# An antibody interface on the FF domain of ZK1098.1

The surface covered by the antibody Fv was a largely helical face of the FF domain of *Caenorhabditis elegans* WW domain-containing protein ZK1098.1, where aromatic side chains lay beside charged ones. All structures and binding outcomes described here were computed, and none was measured experimentally.

Target sequence: RDKEKKEEDRKRDIAAFSHVLQSMEQITYKTTWAQAQRILYENPQFAERKDLHFMDKEDALTVFEDHIKQ

Starting design: VH: EVQLVESGGGLVQPGGSLRLSCAASGFTISDFLMNWVRQAPGKGLEWVGEIQNVDNDGTTHYAESVKGRFTISRDDSKNSLYLQMNSLKTEDTAVYYCARLPLHKGAGVDESYWMNPWGQGTTVTVSS VL: DIVMTQTPLSLSVTPGQPASISCKSSQSLKSQFGFTALNWVLQKPGQSPQRLIYEVSNRDSGVPDRFSGSGSGTDFTLKISRVEAEDVGVYYCMQLGDLPTFGQGTKLEIK

Numbering is sequential along each chain. Binder residues are marked VH or VL, and unmarked residues belong to the target. Each mutant was made from the running best and compared with it.

## The heavy and light chain footprints

The first mutant combined VH L33I+L103V with VL Q32I+F35Y. The VH Leu33 backbone had hydrogen-bonded to Glu48, while VH Leu103 touched Lys50 and His53, VL Gln32 met Gln37 and Lys57, and VL Phe35 lay against Tyr41, His53 and Phe54. It scored below the start. No reliable pose emerged to explain why.

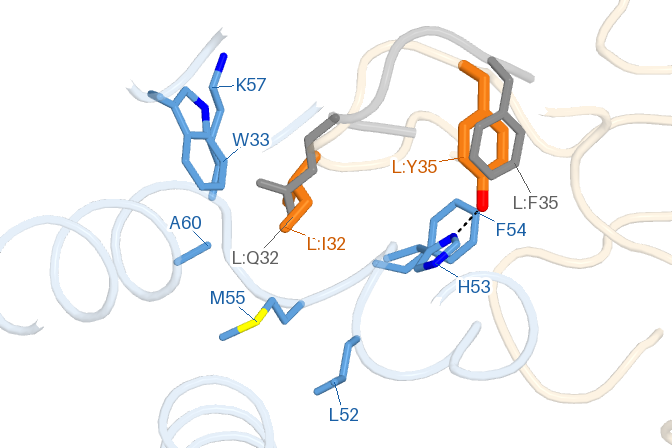
VL Q32I+F35Y near His53, Phe54 and Lys57, with old side chains gray, new ones orange and target residues blue. In every panel, a dashed line is a polar contact in that particular model; a bond that most other predictions lack is treated as absent in the text.

In VH I29F+S30G+L33I with VL D98S, the first two positions had no steady contact, VH Leu33 bonded to Glu48, and VL Asp98 grazed Lys50. This mutant was predicted to bind worse and could not be placed confidently. The recurrence of VH L33I made that swap a suspect.

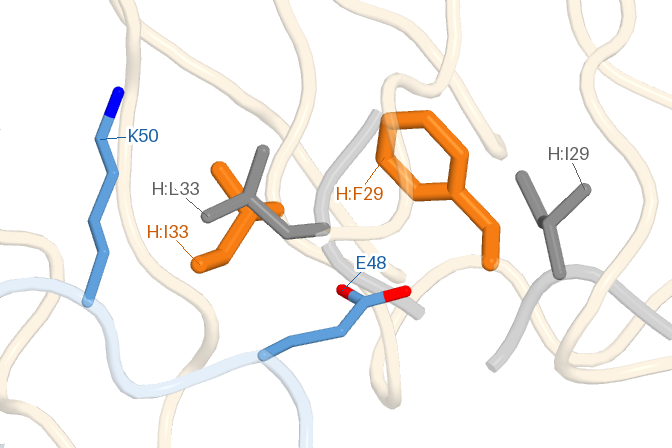
VH I29F+L33I with Glu48 and Lys50.

VH D31Q+G106M with VL Q32N+F33Q altered faint VH contacts with Glu48 and Tyr41, along with VL Gln32 and the VL Phe33 ring, which lay among Gln37, Leu40, Tyr41, Phe46 and His53. The mutant probably underperformed in silico. VH Met106 spread over Tyr41 to Asn43 and Ala47, and both new VL residues hydrogen-bonded to His53, but these gains may not have repaid the lost aromatic packing.

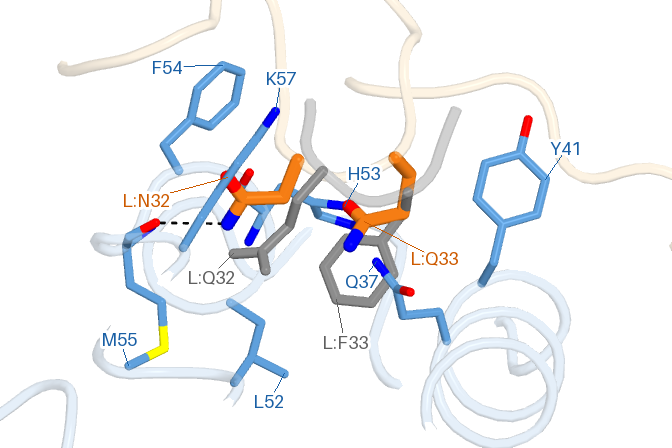
VL Q32N+F33Q near Gln37, Tyr41 and His53.

VH Q52N with VL F33V replaced that ring and a glutamine bonded to the Glu48 backbone. The pair was predicted to be harmless, but was not retained. The pose shifted: VL Val33 still met Gln37, Leu40 and Phe46, while VH Asn52 lost contact and VH Asn56 bonded to the Glu48 backbone, perhaps compensating.

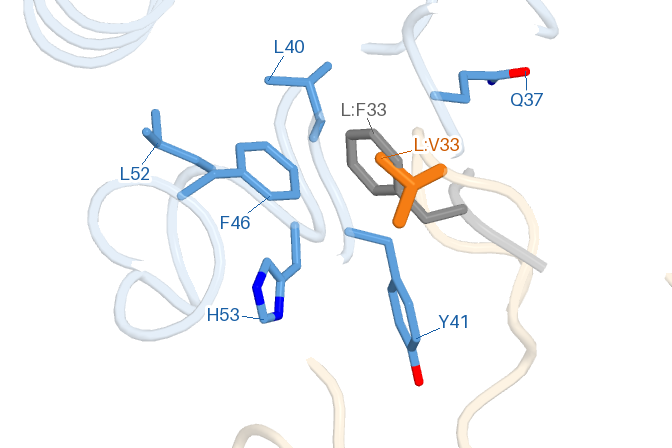
VL F33V among Gln37, Leu40 and Phe46.

## The Trp33 patch and the Glu48 edge

VL Q32W+L96N changed the glutamine beside Gln37 and Lys57 and a leucine that brushed Lys50 and Phe54. It scored about level with the start, which remained the running best. VL Trp32 reached a broad patch including Phe17, Trp33, Met55 and Ala60, and bonded to the Leu52 and His53 backbones. Loss of the salt bridge between VH Arg100 and Glu48 may have offset this.

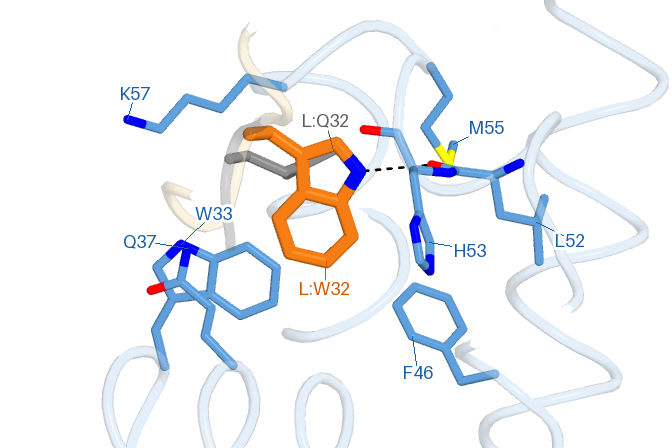
VL Q32W near Trp33, Phe46 and Met55.

The next mutant joined VH A107P to VL Q32W+G97A+L99S. Besides the same glutamine, it replaced VH Ala107 on Glu42, VL Gly97 at the fringe of Phe54, and VL Leu99, which had no steady partner. It outperformed the start in silico and became the running best. VL Trp32 again covered the Trp33 patch, VH Pro107 added Tyr41, and VL Ala97 settled against Phe54. Extra nonpolar burial with the salt bridge intact was a plausible cause, although no swap was isolated.

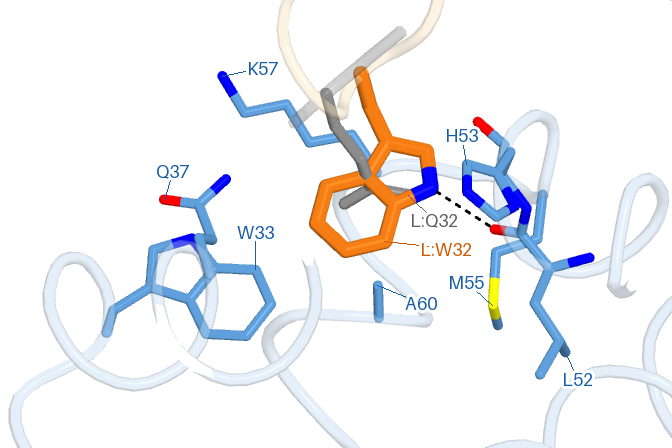
VL Q32W near Trp33, His53 and Ala60.

VH S30G+Q52D replaced a serine without steady contacts and the glutamine bonded to the Glu48 backbone. It was predicted to be harmful. VH Asp52 found no partner, VH Leu33 lost its bond to Glu48, and VH Asn56 released Arg49. A carboxylate cannot donate the glutamine's hydrogen bond and may have been repelled by Glu48.

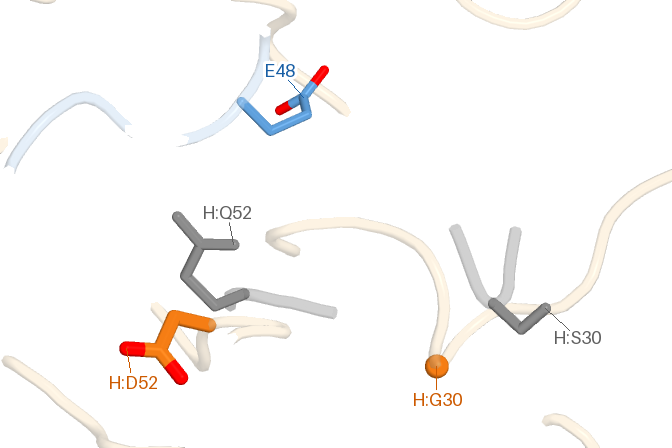
VH S30G+Q52D with Glu48.

VH I29F+L103V with VL W32L+D98S shortened the residues on Lys50, His53 and the Trp33 patch, and changed two with little or no contact. The mutant scored far below the running best. Without a trustworthy pose, the loss had no structural explanation.

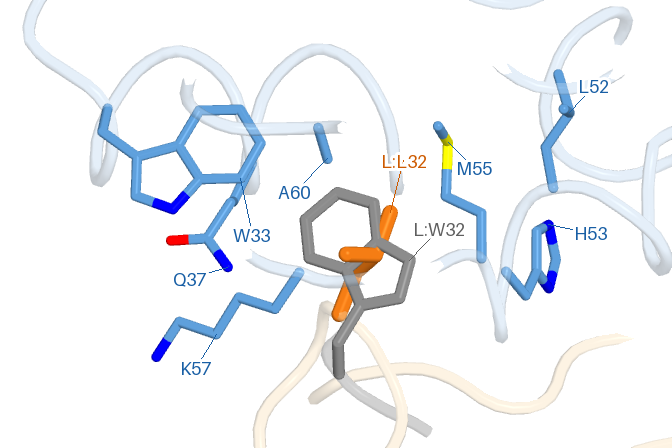
VL W32L with Trp33, Met55 and Lys57.

## Around Lys50, His53 and Phe54

VL F35Y+L96N changed the ring lying on His53 and Phe54 and the leucine skimming Lys50 and Phe54. It was predicted to bind slightly better, and both swaps were carried forward. VL Tyr35 kept its packing and hydrogen-bonded to His53, while VL Asn96 bonded to Lys50. These polar gains perhaps just outweighed the loss of the VH Arg100 salt bridge.

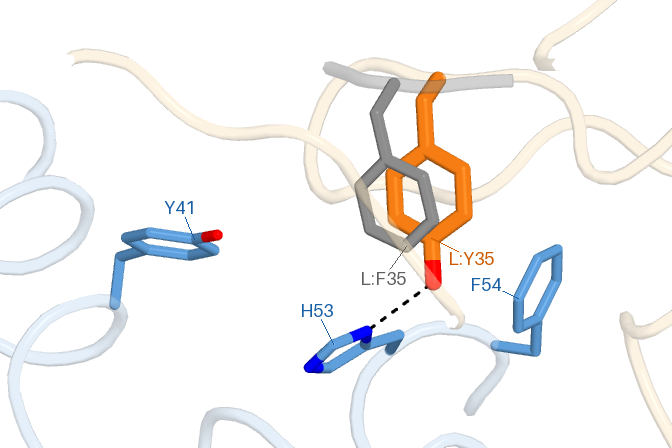
VL F35Y beside Tyr41, His53 and Phe54.

Before VH L103Q with VL L29S+A37I+D98H, VH Leu103 lay on Glu48 and Lys50, VL Leu29 and VL Ala37 bordered Phe54, and the VL Asp98 backbone bonded to Lys50. This mutant underperformed by a wide margin in silico. VH Gln103 bonded to Glu48, but VL His98 lost the Lys50 bond and VH Gln52 left Glu48. New VH contacts with Arg1 and Arg12 suggested an altered seating.

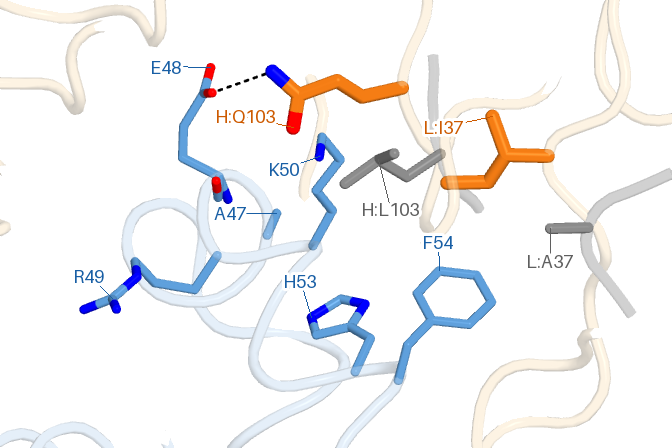
VH L103Q and VL A37I with Glu48, Lys50 and Phe54.

VH D55V with VL W32F replaced an aspartate on Pro44 and Gln45 and the indole on the Trp33 patch. The prediction was that binding probably worsened. VH Val55 lost a backbone bond to Gln45, and VL Phe32 still reached Trp33 but bonded to neither Leu52 nor His53. Either loss could have contributed.

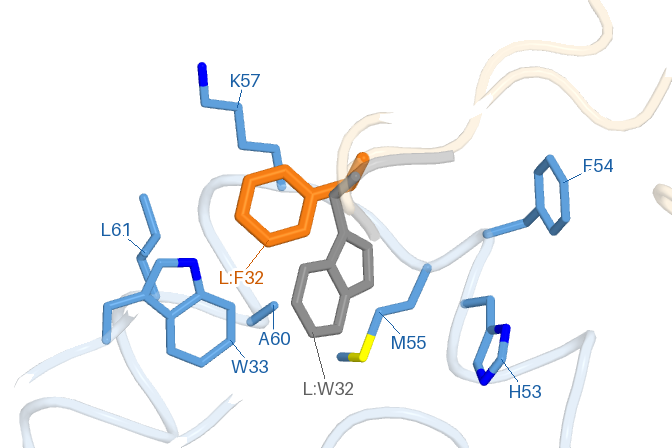
VL W32F near Trp33, Ala60 and Leu61.

VL S31Q+Y35S changed two residues resting on His53 and Phe54. It was predicted to bind far worse and gave no dependable pose. Crowding by the glutamine or removal of the ring may have disrupted packing there.

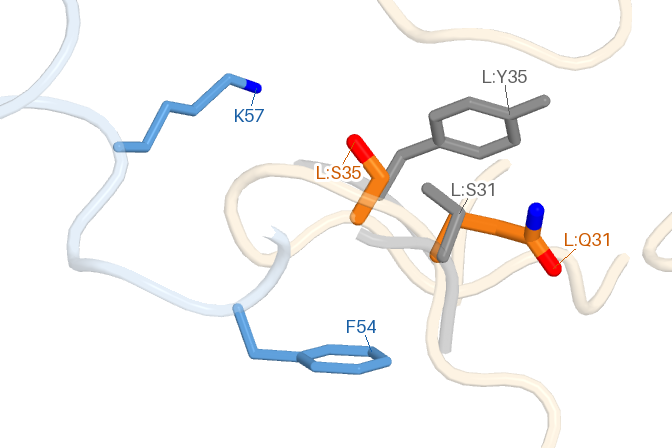
VL S31Q+Y35S with Phe54 and Lys57, the old binder overlaid on the new pose.

VH N53L with VL W32A removed the indole from its patch and an asparagine that touched Glu48 and bonded to the Pro44 backbone. It scored below the running best. VH Leu53 lost the bond, and VL Ala32 retained only Met55, Lys57 and a backbone bond to His53, so both sites plausibly suffered.

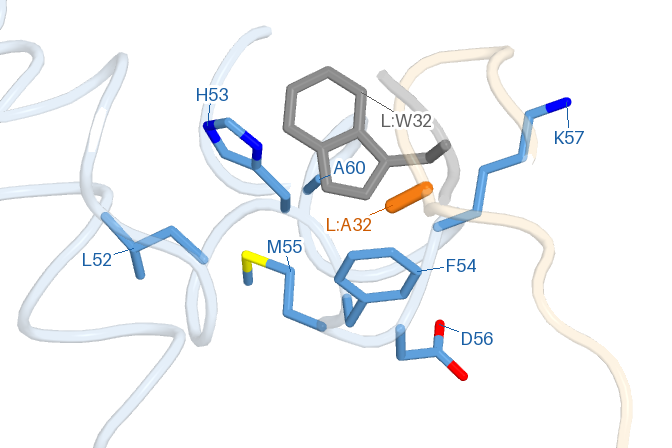
VL W32A near His53, Met55 and Lys57.

VH L33I+L103V with VL W32F+D98S altered contacts with Glu48, Lys50 and the Trp33 patch together. The combination was predicted to be very harmful. As with every mutant carrying VH L33I or VL D98S, its placement was uncertain, leaving the cause unresolved.

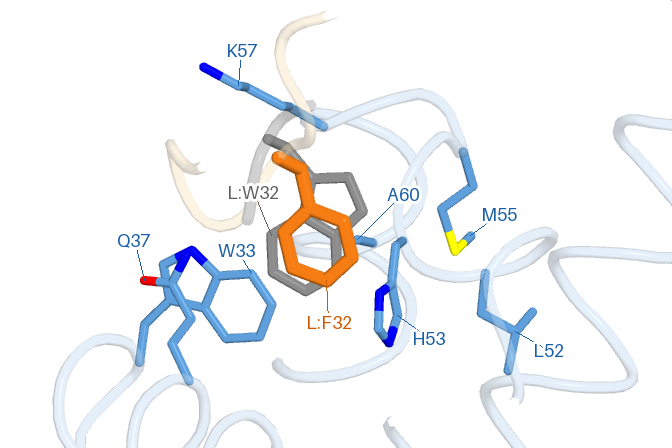
VL W32F with Trp33, Leu52 and His53.

## The CDR-H3 and CDR-L1 loops

VH G106Y with VL K30L replaced residues that only grazed Tyr41 and Phe54, respectively. It scored slightly below the running best. VH Tyr106 met Tyr41 and Ala47 and bonded to His53, but VH His104 came off Tyr41, suggesting that the new ring competed with its neighbor.

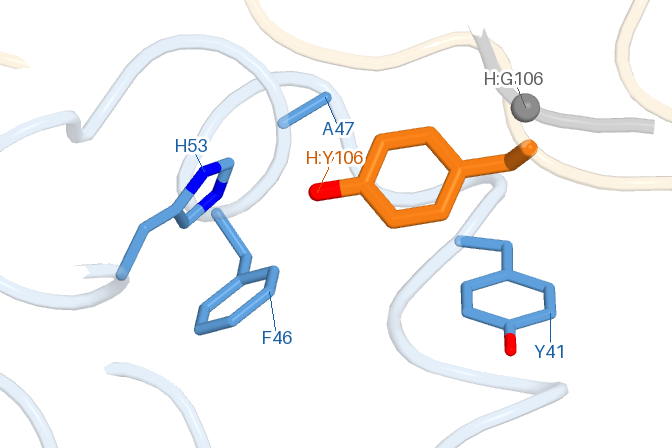
VH G106Y among Tyr41, Ala47 and His53.

VL K30L+W32I changed the same peripheral lysine and the indole on the Trp33 patch. Predicted binding was about unchanged, and the running best stood. VL Ile32 kept Trp33, His53, Met55, Lys57 and Ala60, so an aliphatic side chain apparently could do much of the indole's work.

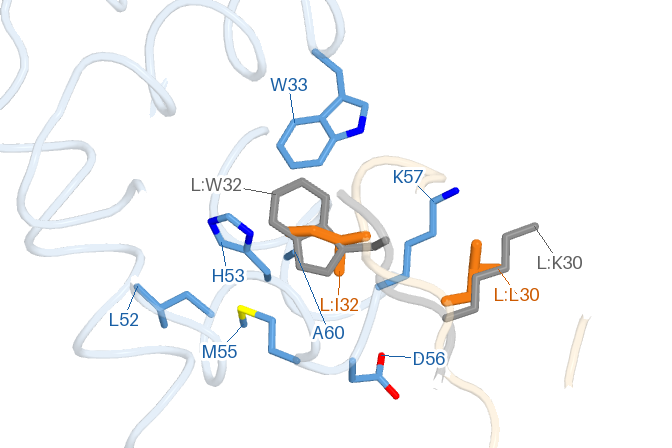
VL K30L+W32I with Trp33, Met55 and Ala60.

VH G106P+Y113M replaced the glycine near Tyr41 and a tyrosine that by then had no steady contact. It scored above the running best and succeeded it. VH Pro106 lay against Glu42 and Ala47, whereas VH Met113 had no lasting partner. VH His104 bonded to the Tyr41 backbone and the VH Arg100 salt bridge returned, although VH Gln52 left Glu48. Consecutive prolines may have stiffened the loop favorably, but the two swaps were not separated.

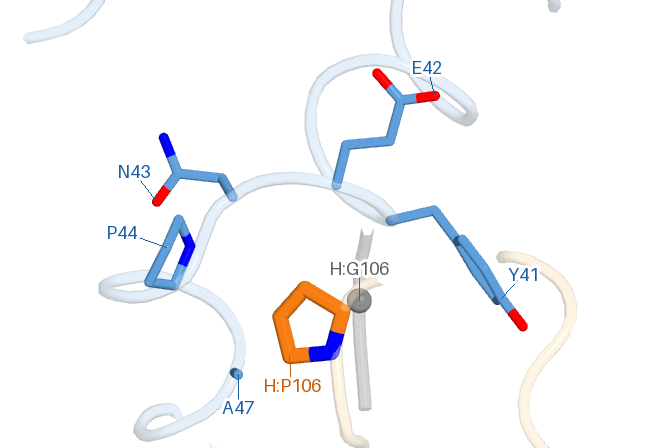
VH G106P near Tyr41, Glu42 and Ala47, the old binder overlaid on the new pose.

VH L103V+S112D changed the leucine on Glu48 and Lys50 and a serine without stable contacts. It was predicted to be harmless and was not kept. VH Val103 held Lys50, and a restored bond from VH Gln52 to Glu48 perhaps balanced the lost VH Arg100 salt bridge. This argued against blaming the valine alone for earlier losses.

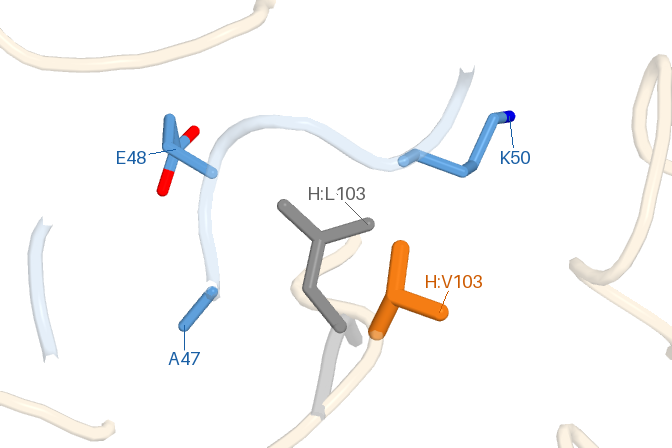
VH L103V beside Ala47, Glu48 and Lys50.

VL K30L+W32L again replaced the lysine near Phe54 and the indole on the Trp33 patch. It slightly underperformed in silico. VL Leu32 touched His53, Met55 and Lys57 but, unlike isoleucine in the earlier background, missed Trp33 and Ala60, which may explain the small cost.

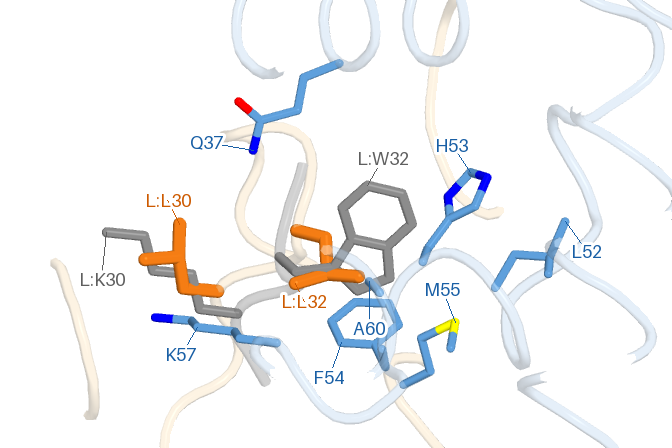
VL K30L+W32L with His53, Met55 and Lys57.

## The assembled interface

The best design carried VH G106P+A107P+Y113M and VL Q32W+F35Y+L96N+G97A+L99S. It was predicted to bind far better than the start, with moderate confidence in the modelled interface.

Final design: VH: EVQLVESGGGLVQPGGSLRLSCAASGFTISDFLMNWVRQAPGKGLEWVGEIQNVDNDGTTHYAESVKGRFTISRDDSKNSLYLQMNSLKTEDTAVYYCARLPLHKPPGVDESMWMNPWGQGTTVTVSS VL: DIVMTQTPLSLSVTPGQPASISCKSSQSLKSWFGYTALNWVLQKPGQSPQRLIYEVSNRDSGVPDRFSGSGSGTDFTLKISRVEAEDVGVYYCMQNADSPTFGQGTKLEIK

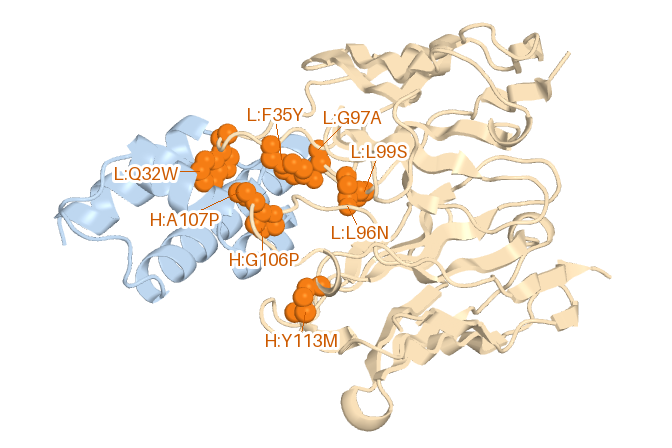
The final complex, with the target pale blue, the binder pale orange and side chains differing from the start as orange spheres.

The predictions favored nonpolar cover from the light chain. VL position 32 suited a hydrophobic side chain that reached both Trp33 and Met55, either tryptophan, with its bonds to the Leu52 and His53 backbones, or isoleucine. VL Phe33 covered Tyr41 and Phe46, though valine was tolerated in one pairing. Phe54 was best surrounded by a ring at VL 35 and small residues at VL 31, 37 and 97.

At the charged edge, the favored design paired Glu48 with VH Arg100, Arg49 with VH Asn56, and Lys50 with VH Glu50, VL Asn96 and the VL Asp98 backbone. Leucine or valine served at VH 103, and compact prolines at VH 106 and 107 suited the surface around Tyr41 and Glu42.

The predictions disfavored mutants with an acid at VH 52, isoleucine at VH 33, alanine at VL 32, a replacement for VL Asp98, or VL S31Q+Y35S. Each warning rests on combined swaps. More contact did not itself secure better predicted binding, since gains at one site often came with losses at another.